Designing a minibinder against terminase

This site on terminase poses a problem of mixed chemistry. Its helices present leucine, valine and alanine among charged arginines and glutamates, with strands and loops alongside. A binder has to cover the nonpolar surface while compensating any polar group that it cuts off from water.

The target sequence is: MSTPMEAPPGLGARGRDLWRAVAGDYELGVHERIILAEACRTTDLLDKLESLVVSNGLTVEGPQGMKANPAVVEVRQQRITLARLVAALRIPAEAPDAPRTQRRGTRGVYEVKRA

The starting design, a minibinder with two helices, is: SIERLKLIIRLLRQLYAEMAAFAQRMKDMIDRGEDAFPDLIETLRLTEDDLEDLKAFIEDFERELEREIAAQ

Backbone model:
Amino acid sequence: MSTPMEAPPGLGARGRDLWRAVAGDYELGVHERIILAEACRTTDLLDKLESLVVSNGLTVEGPQGMKANPAVVEVRQQRITLARLVAALRIPAEAPDAPRTQRRGTRGVYEVKRA
Amino acid sequence: SIERLKLIIRLLRQLYAEMAAFAQRMKDMIDRGEDAFPDLIETLRLTEDDLEDLKAFIEDFERELEREIAAQ
């Protein structure tokens, strides 16, 4: 059958590569899987945006004269977002997001339907 | 875990390199005098700030990795 940690549907090649690089070697909680899914989607979005920059160049003409291509501005924003998402995949050494002492342990699976 | 930190650092370093390459393209365009307009200059400036922040961030992860190695 398929692997227990399947990638979200709709990822492109680069997003799937990121998913496998992280989820293939680590068990992730529900929140970390959500973060990883966003990182993978952001990776795919960056791929698209960079293609637009290649096609259209760094600048375009707007109503107020020449301006940065909106894709360039968005690439900058999305790279920062991706860096923050990647960093958030770090598992804290001690204090997990949920109170691990009781609620969290295997009990954190209360909300994870099936994972 | 040590291997997860290594992966995160590797991914962040790749992002750093891509951001630096993008910043260099903007810088080259501005230096050539082709339409040096305010929002591209501002985007470059913000990107340069981001690079410094990301570098410091990566260094924090590298220190964390060293601590994890020492603790095993």
């Amino acid at each position: 059958m398929s692997t227990p940690m399947e990638a979200p549907p709709g990822l492109g090649a680069r997003g799937r590569d990121l998913w496998r690089a992280v989820a293939g070697d680590y068990e992730l909680g529900v929140h970390e899987r959500i973060i990883l899914a966003e990182a993978c989607r952001t990776t795919d979005l960056l791929d698209k945006l960079e293609s637009l920059v290649v096609s259209n160049g760094l600048t375009v003409e707007g109503p107020q004269g020449m301006k940065a291509n909106p894709a360039v501005v968005e690439v900058r924003q999305q790279r920062i977002t991706l860096a923050r998402l990647v960093a958030a995949l770090r598992i804290p050494a001690e204090a997990p997001d949920a109170p691990r002492t009781q609620r969290r342990g295997t009990r954190g699976v209360y909300e994870v339907k099936r994972a | 875990s040590i291997e997860r930190l290594k992966l995160i650092i590797r991914l962040l370093r790749q992002l750093y390199a891509e951001m630096a390459a993008f910043a260099q393209r903007m810088k080259d365009m501005i230096d050539r005098g082709e339409d040096a307009f305010p929002d591209l200059i501002e985007t470059l400036r913000l990107t340069e700030d981001d690079l410094e922040d990301l570098k410091a961030f990566i260094e924090d992860f590298e220190r964390e990795l060293e601590r994890e190695i020492a603790a095993q």

Nothing here is measured in a laboratory: every structure is computed, and every effect is judged from the predicted interface.

1. The first round tests p.Phe57Tyr in the binder's second helix, where phenylalanine rests against target Ala87. The takeaway is that predicted binding holds steady. Tyrosine keeps the same contact, which suggests that the added hydroxyl matters little. The starting design remains the current lead.

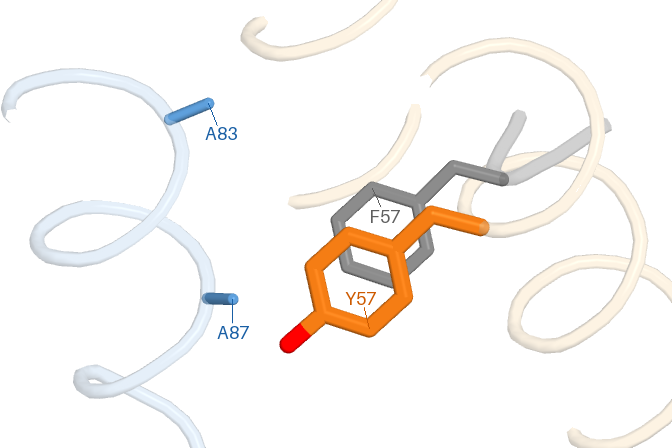
The p.Phe57Tyr replacement is shown with the old side chain in gray, the new one in orange, and target Ala83 and Ala87 in blue. In every panel, a dashed line is a polar contact in that particular model; the text counts only contacts that most of the models share.

2. In the binder's first helix, p.Leu15Phe replaces a leucine that touches target Leu82 and Ala83. It is predicted to leave the binder about as potent as the current lead. The ring keeps those neighbors and reaches target Val86, but extra nonpolar contact here seems to buy nothing. Leucine stays.

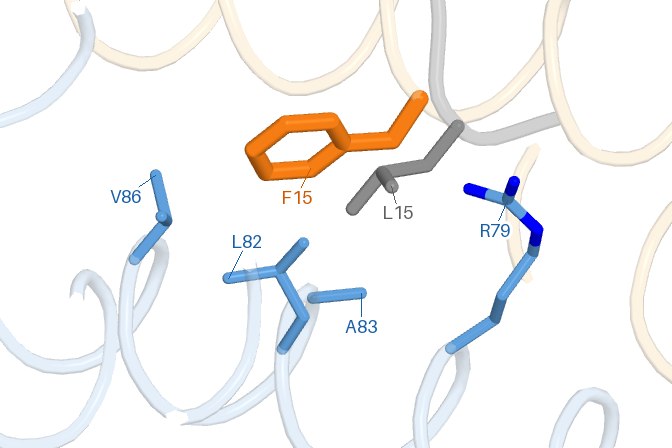
Target Arg79, Leu82, Ala83 and Val86 are drawn around p.Leu15Phe.

3. The replacement p.Asp50Trp alters a second-helix aspartate that forms a salt bridge with target Arg76 and lies against target Ile80. In terms of predicted binding, it is a step backward from the current lead. Tryptophan meets target Arg79, Ile80 and Ala83, while binder Met19 picks up target Arg76. These contacts probably fail to repay the lost charge pairing, and aspartate is retained.

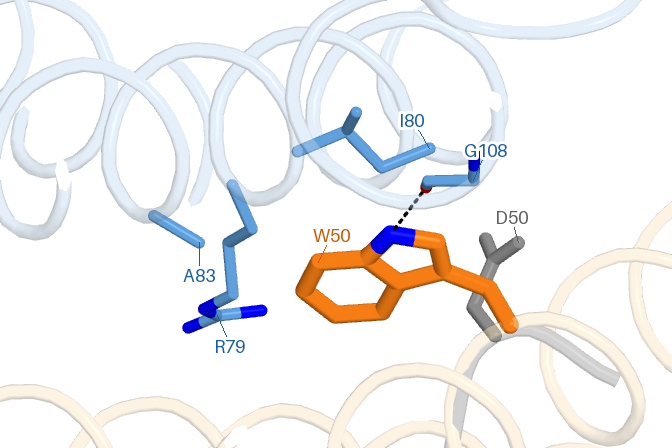
For p.Asp50Trp, the old binder is overlaid on the new pose beside target Arg79, Ile80, Ala83 and Gly108.

4. A helical turn away, p.Leu46Glu changes a binder leucine that leans on target Arg76. Here the takeaway is essentially unchanged binding in the prediction. Glutamate preserves the contact and adds a salt bridge to that arginine, a benefit perhaps offset by the cost of stripping water from the charges. It is not carried forward.

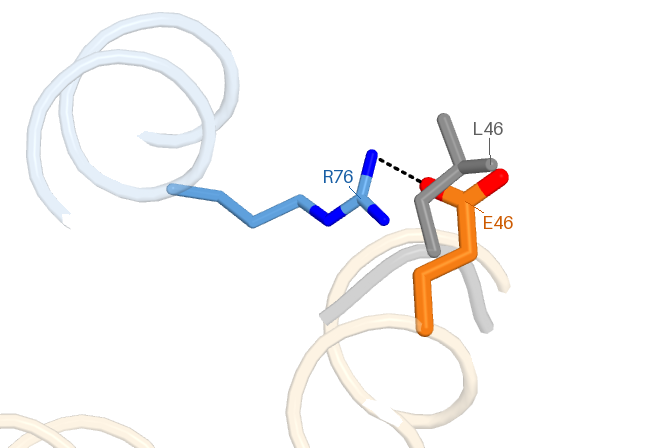
The p.Leu46Glu replacement appears with target Arg76.

5. At the binder's N-terminus, p.Ser1Phe replaces a loop serine with no lasting target contact. The prediction is a less potent binder than the current lead. Phenylalanine finds no stable partner either, so the contacts do not explain the loss. Serine stays.

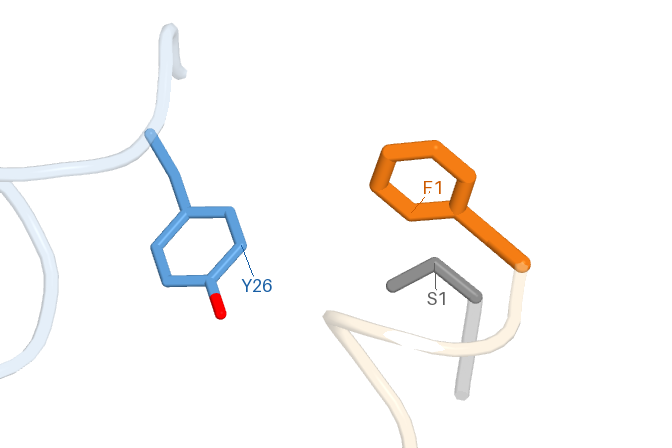
Target Tyr26 is shown with p.Ser1Phe.

6. This round tests p.Leu15Asn, at the first-helix leucine that sits against target Leu82 and Ala83. In terms of predicted binding, it is a large improvement over the current lead. Asparagine still touches target Leu82 and hydrogen-bonds to both the backbone and the side chain of target Arg79. Binder Glu18 also comes against that arginine, while binder Glu64 loses its salt bridge to target Arg90. An amide can donate and accept hydrogen bonds, so it plausibly satisfies polar groups that neither leucine nor phenylalanine can. This variant becomes the current lead.

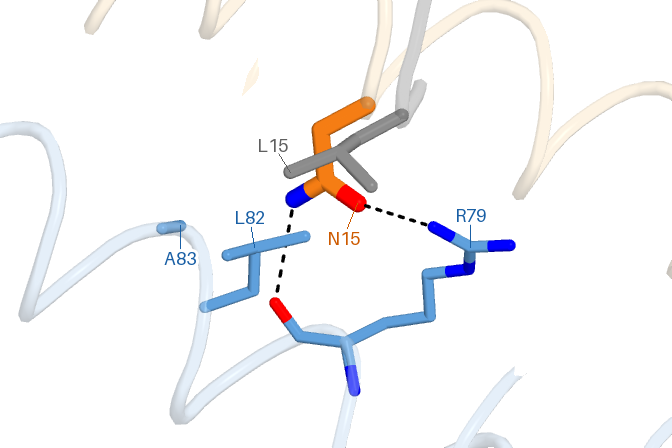
Target Arg79, Leu82 and Ala83 frame p.Leu15Asn.

7. The replacement p.Arg4Lys falls early in the first helix. In the current lead, this arginine forms a salt bridge with target Glu32, touches target Leu89 and hydrogen-bonds to its backbone. The takeaway is that modelled binding stays level. Lysine reproduces these interactions, and binder Glu64 regains its bridge to target Arg90. Either long, positive side chain appears to serve, and arginine stays.

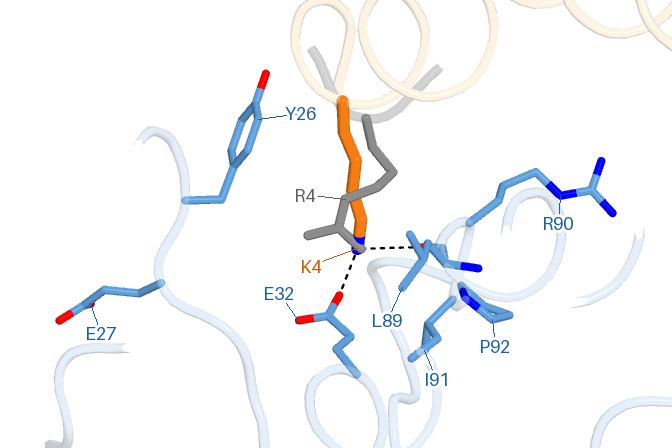
The view of p.Arg4Lys includes target Tyr26, Glu32, Leu89 and Arg90.

8. Nearby, p.Leu7Val shortens a first-helix side chain that contacts target Val22 and Tyr26. The binder is expected to be about as potent as the current lead. Valine keeps only target Tyr26, which binder Arg4 now also touches. The reach to target Val22 may be dispensable or compensated, and the lead is unchanged.

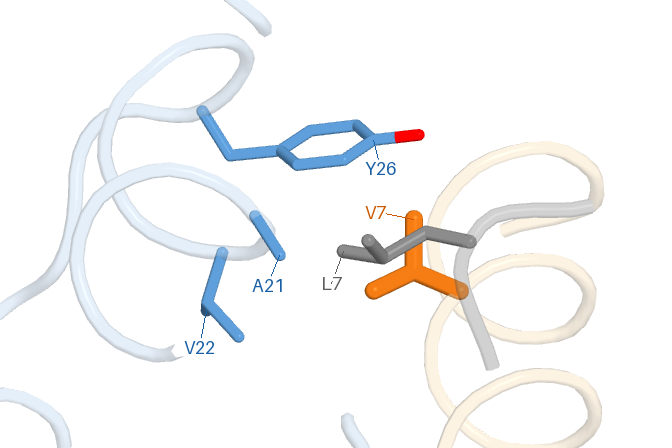
Target Ala21, Val22 and Tyr26 accompany p.Leu7Val.

9. With p.Arg4Thr, threonine replaces the binder arginine that engages target Glu32 and Leu89. For computed binding, this is a step down from the current lead. Threonine only grazes target Arg90, although binder Leu5 and Glu64 gain interactions with that residue. Short and neutral, it makes neither the salt bridge nor the backbone hydrogen bond that arginine and lysine share, which probably explains the decline. It is set aside.

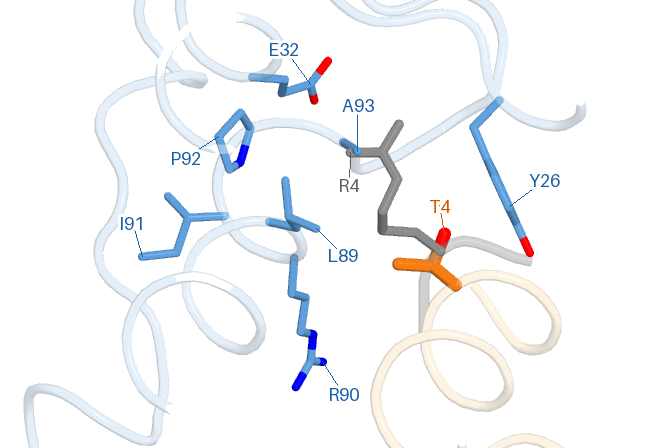
The p.Arg4Thr replacement is drawn among target residues including Tyr26, Glu32, Leu89 and Arg90.

10. Late in the first helix, p.Met29Ser replaces a methionine lying against target Val53, Gly57 and Leu58. The takeaway is that predicted binding improves. Serine merely brushes target Leu58, but Asp35 in the binder's loop now settles against target Leu58 and Thr59 and hydrogen-bonds to the latter. Binder Phe37 gives up target Lys67. The smaller side chain may leave room for the loop to seat more favorably. This variant, which also carries Asn15, becomes the current lead.

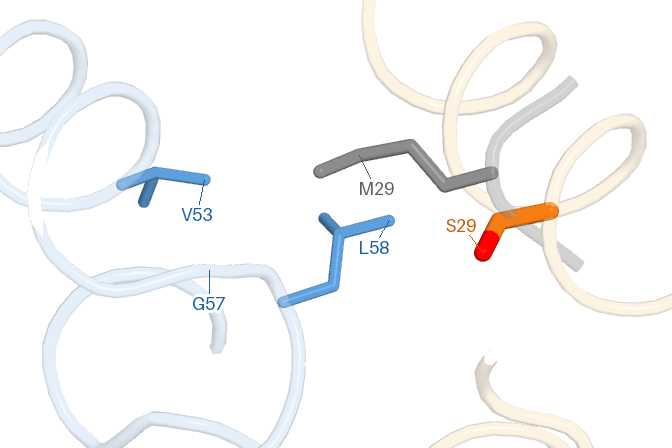
Target Val53, Gly57 and Leu58 are shown around p.Met29Ser.

11. The replacement p.Leu5Trp enlarges a first-helix residue that has no consistent target partner. It leaves the binder, by prediction, roughly as potent as the current lead. Tryptophan reaches target Arg90 and binder Arg4 gains a backbone hydrogen bond to target Tyr26, but binder Phe61 loses target Ala87. These shifts may cancel, and leucine is kept.

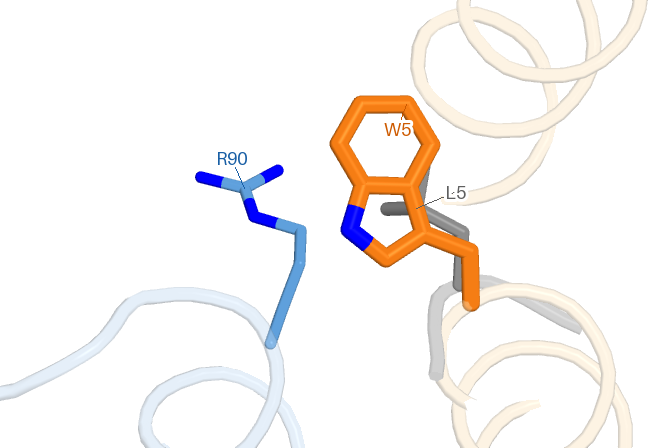
The p.Leu5Trp replacement appears beside target Arg90.

12. This round applies p.Arg4Lys to the lead that now carries Ser29, where binder Arg4 still bonds to target Glu32 and the backbone of target Leu89. In terms of predicted binding, it is neither a gain nor a loss. Lysine maintains both interactions, again suggesting that charge and reach are what count. The lead keeps arginine.

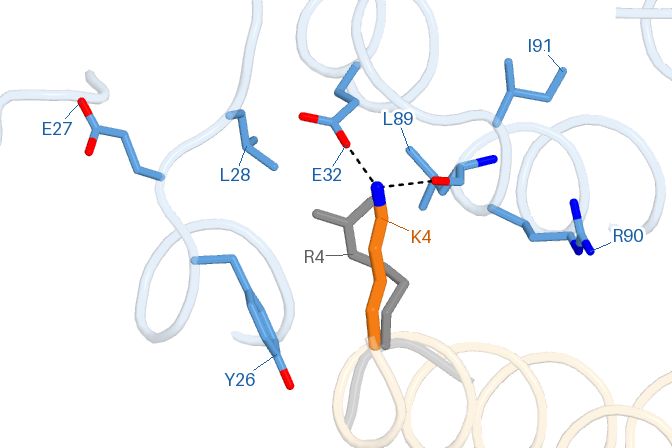
Target Tyr26, Glu32, Leu89 and Arg90 are among the residues drawn with p.Arg4Lys.

13. With p.Asn15Trp, an indole replaces the binder amide that hydrogen-bonds to target Arg79 and touches target Leu82. The takeaway is that predicted binding deteriorates sharply. Tryptophan contacts target Leu18, Leu82 and Val86, but the bonds to target Arg79 vanish. Binder Ile8 and Leu12 also lose target Leu89 and Val86, respectively. Missing polar partners are the likely cause, perhaps compounded by bulk that disturbs the neighbors. Asparagine stays.

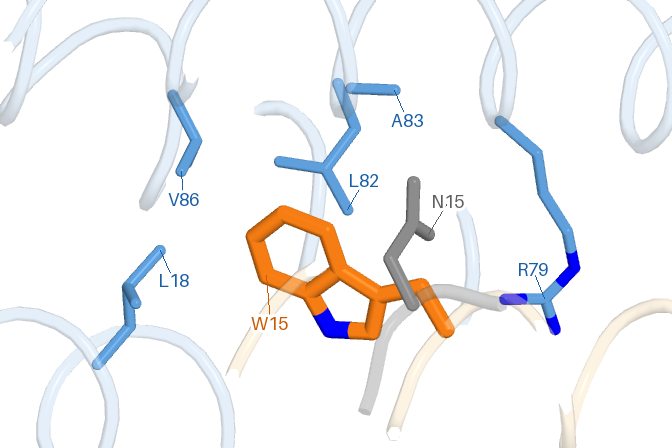
The p.Asn15Trp replacement is shown with target Leu18, Arg79, Leu82, Ala83 and Val86.

14. In the binder's loop, p.Asp35Leu changes the aspartate that touches target Leu58 and Thr59 and hydrogen-bonds to the threonine. The modelled result is a less potent binder than the current lead. Leucine keeps both neighbors, but its side chain cannot accept a hydrogen bond. That loss seems to outweigh new contacts from binder Asp53 and Leu54 to target Tyr110, and the replacement is dropped.

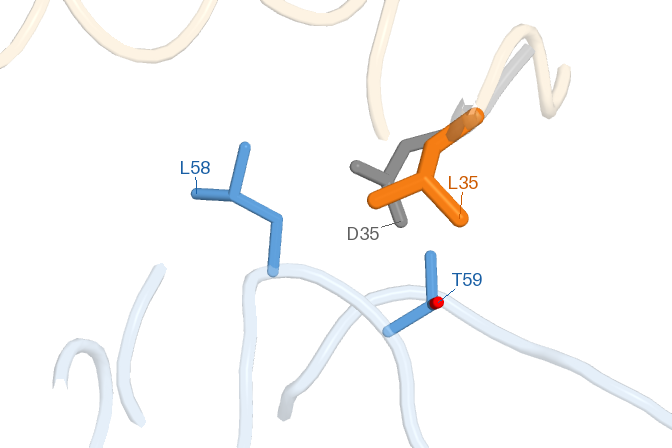
Target Leu58 and Thr59 appear with p.Asp35Leu.

15. The replacement p.Ser29Val alters the first-helix serine that just skims target Leu58. In terms of expected binding, it is a step backward from the current lead. Valine makes fuller contact with target Leu58, yet binder Asp35 loses that residue, binder Leu40 loses target Thr59, and binder Phe22 loses target Glu50. Like methionine, it may hold the surrounding binder surface out of position. Serine is retained.

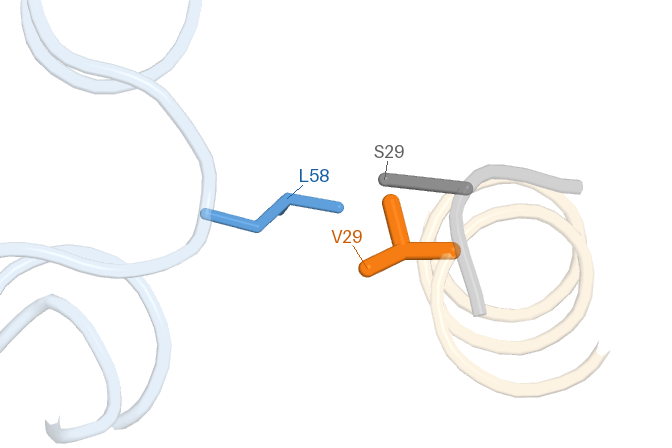
The p.Ser29Val replacement is drawn beside target Leu58.

16. With p.Leu5Gln, a polar side chain replaces the first-helix leucine that lacks a regular target contact. The takeaway is that computed binding holds steady. Glutamine likewise finds no lasting partner. Elsewhere, binder Arg4 and Leu54 gain contacts while binder Phe22 and Phe61 lose some. Taken with the tryptophan result, this suggests a tolerant, peripheral position. The lead is unchanged.

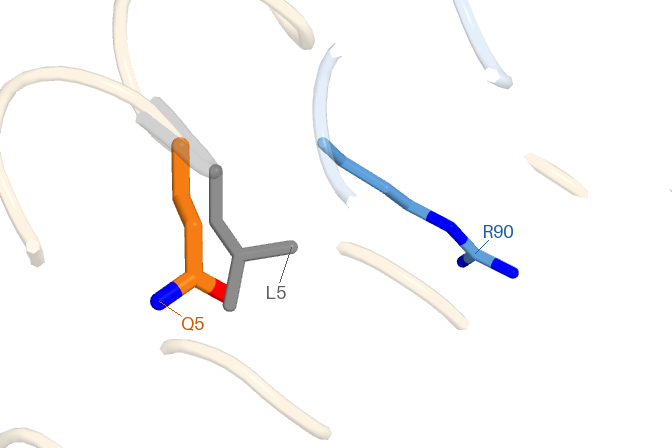
Target Arg90 is shown with p.Leu5Gln.

The best design in the series carries p.Leu15Asn+p.Met29Ser. It is predicted to bind far better than the start, and its interface is modelled with confidence.

Its sequence is: SIERLKLIIRLLRQNYAEMAAFAQRMKDSIDRGEDAFPDLIETLRLTEDDLEDLKAFIEDFERELEREIAAQ

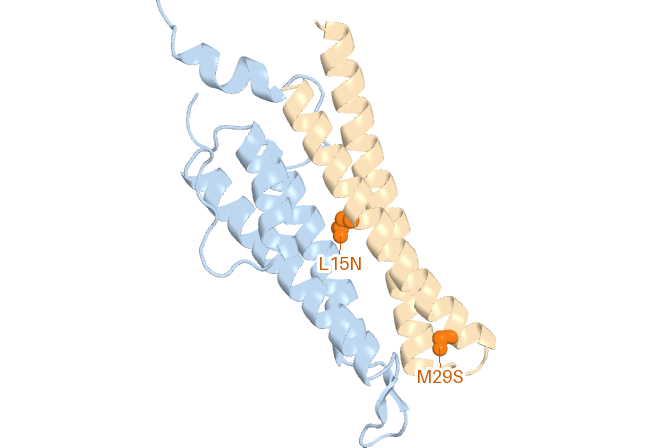
The whole final complex shows the target in pale blue, the binder in pale orange, and the side chains changed by p.Leu15Asn+p.Met29Ser as orange spheres.

The predictions favor a nonpolar face with carefully placed polar partners. In the final model, binder Leu7, Ile8, Leu11, Leu12, Phe22, Phe57 and Phe61 cover the target's helices, while binder Phe37 and Leu40 lie around target Thr59. Most of these go untested, so their roles rest on modelled contacts alone.

Among the tested binder positions, the predictions most strongly favor asparagine at 15, facing target Arg79. They also favor a small serine at 29, aspartate at 35 for target Thr59, aspartate at 50 for target Arg76, and arginine or lysine at 4 for target Glu32 and the target's Leu89 backbone. Positions 5, 7, 46 and 57 tolerate the alternatives tried. The predictions disfavor a short neutral residue at 4, larger nonpolar ones at 29 and, for no evident reason, phenylalanine at 1. Above all, they disfavor trading a well-placed hydrogen bond or salt bridge for nonpolar bulk.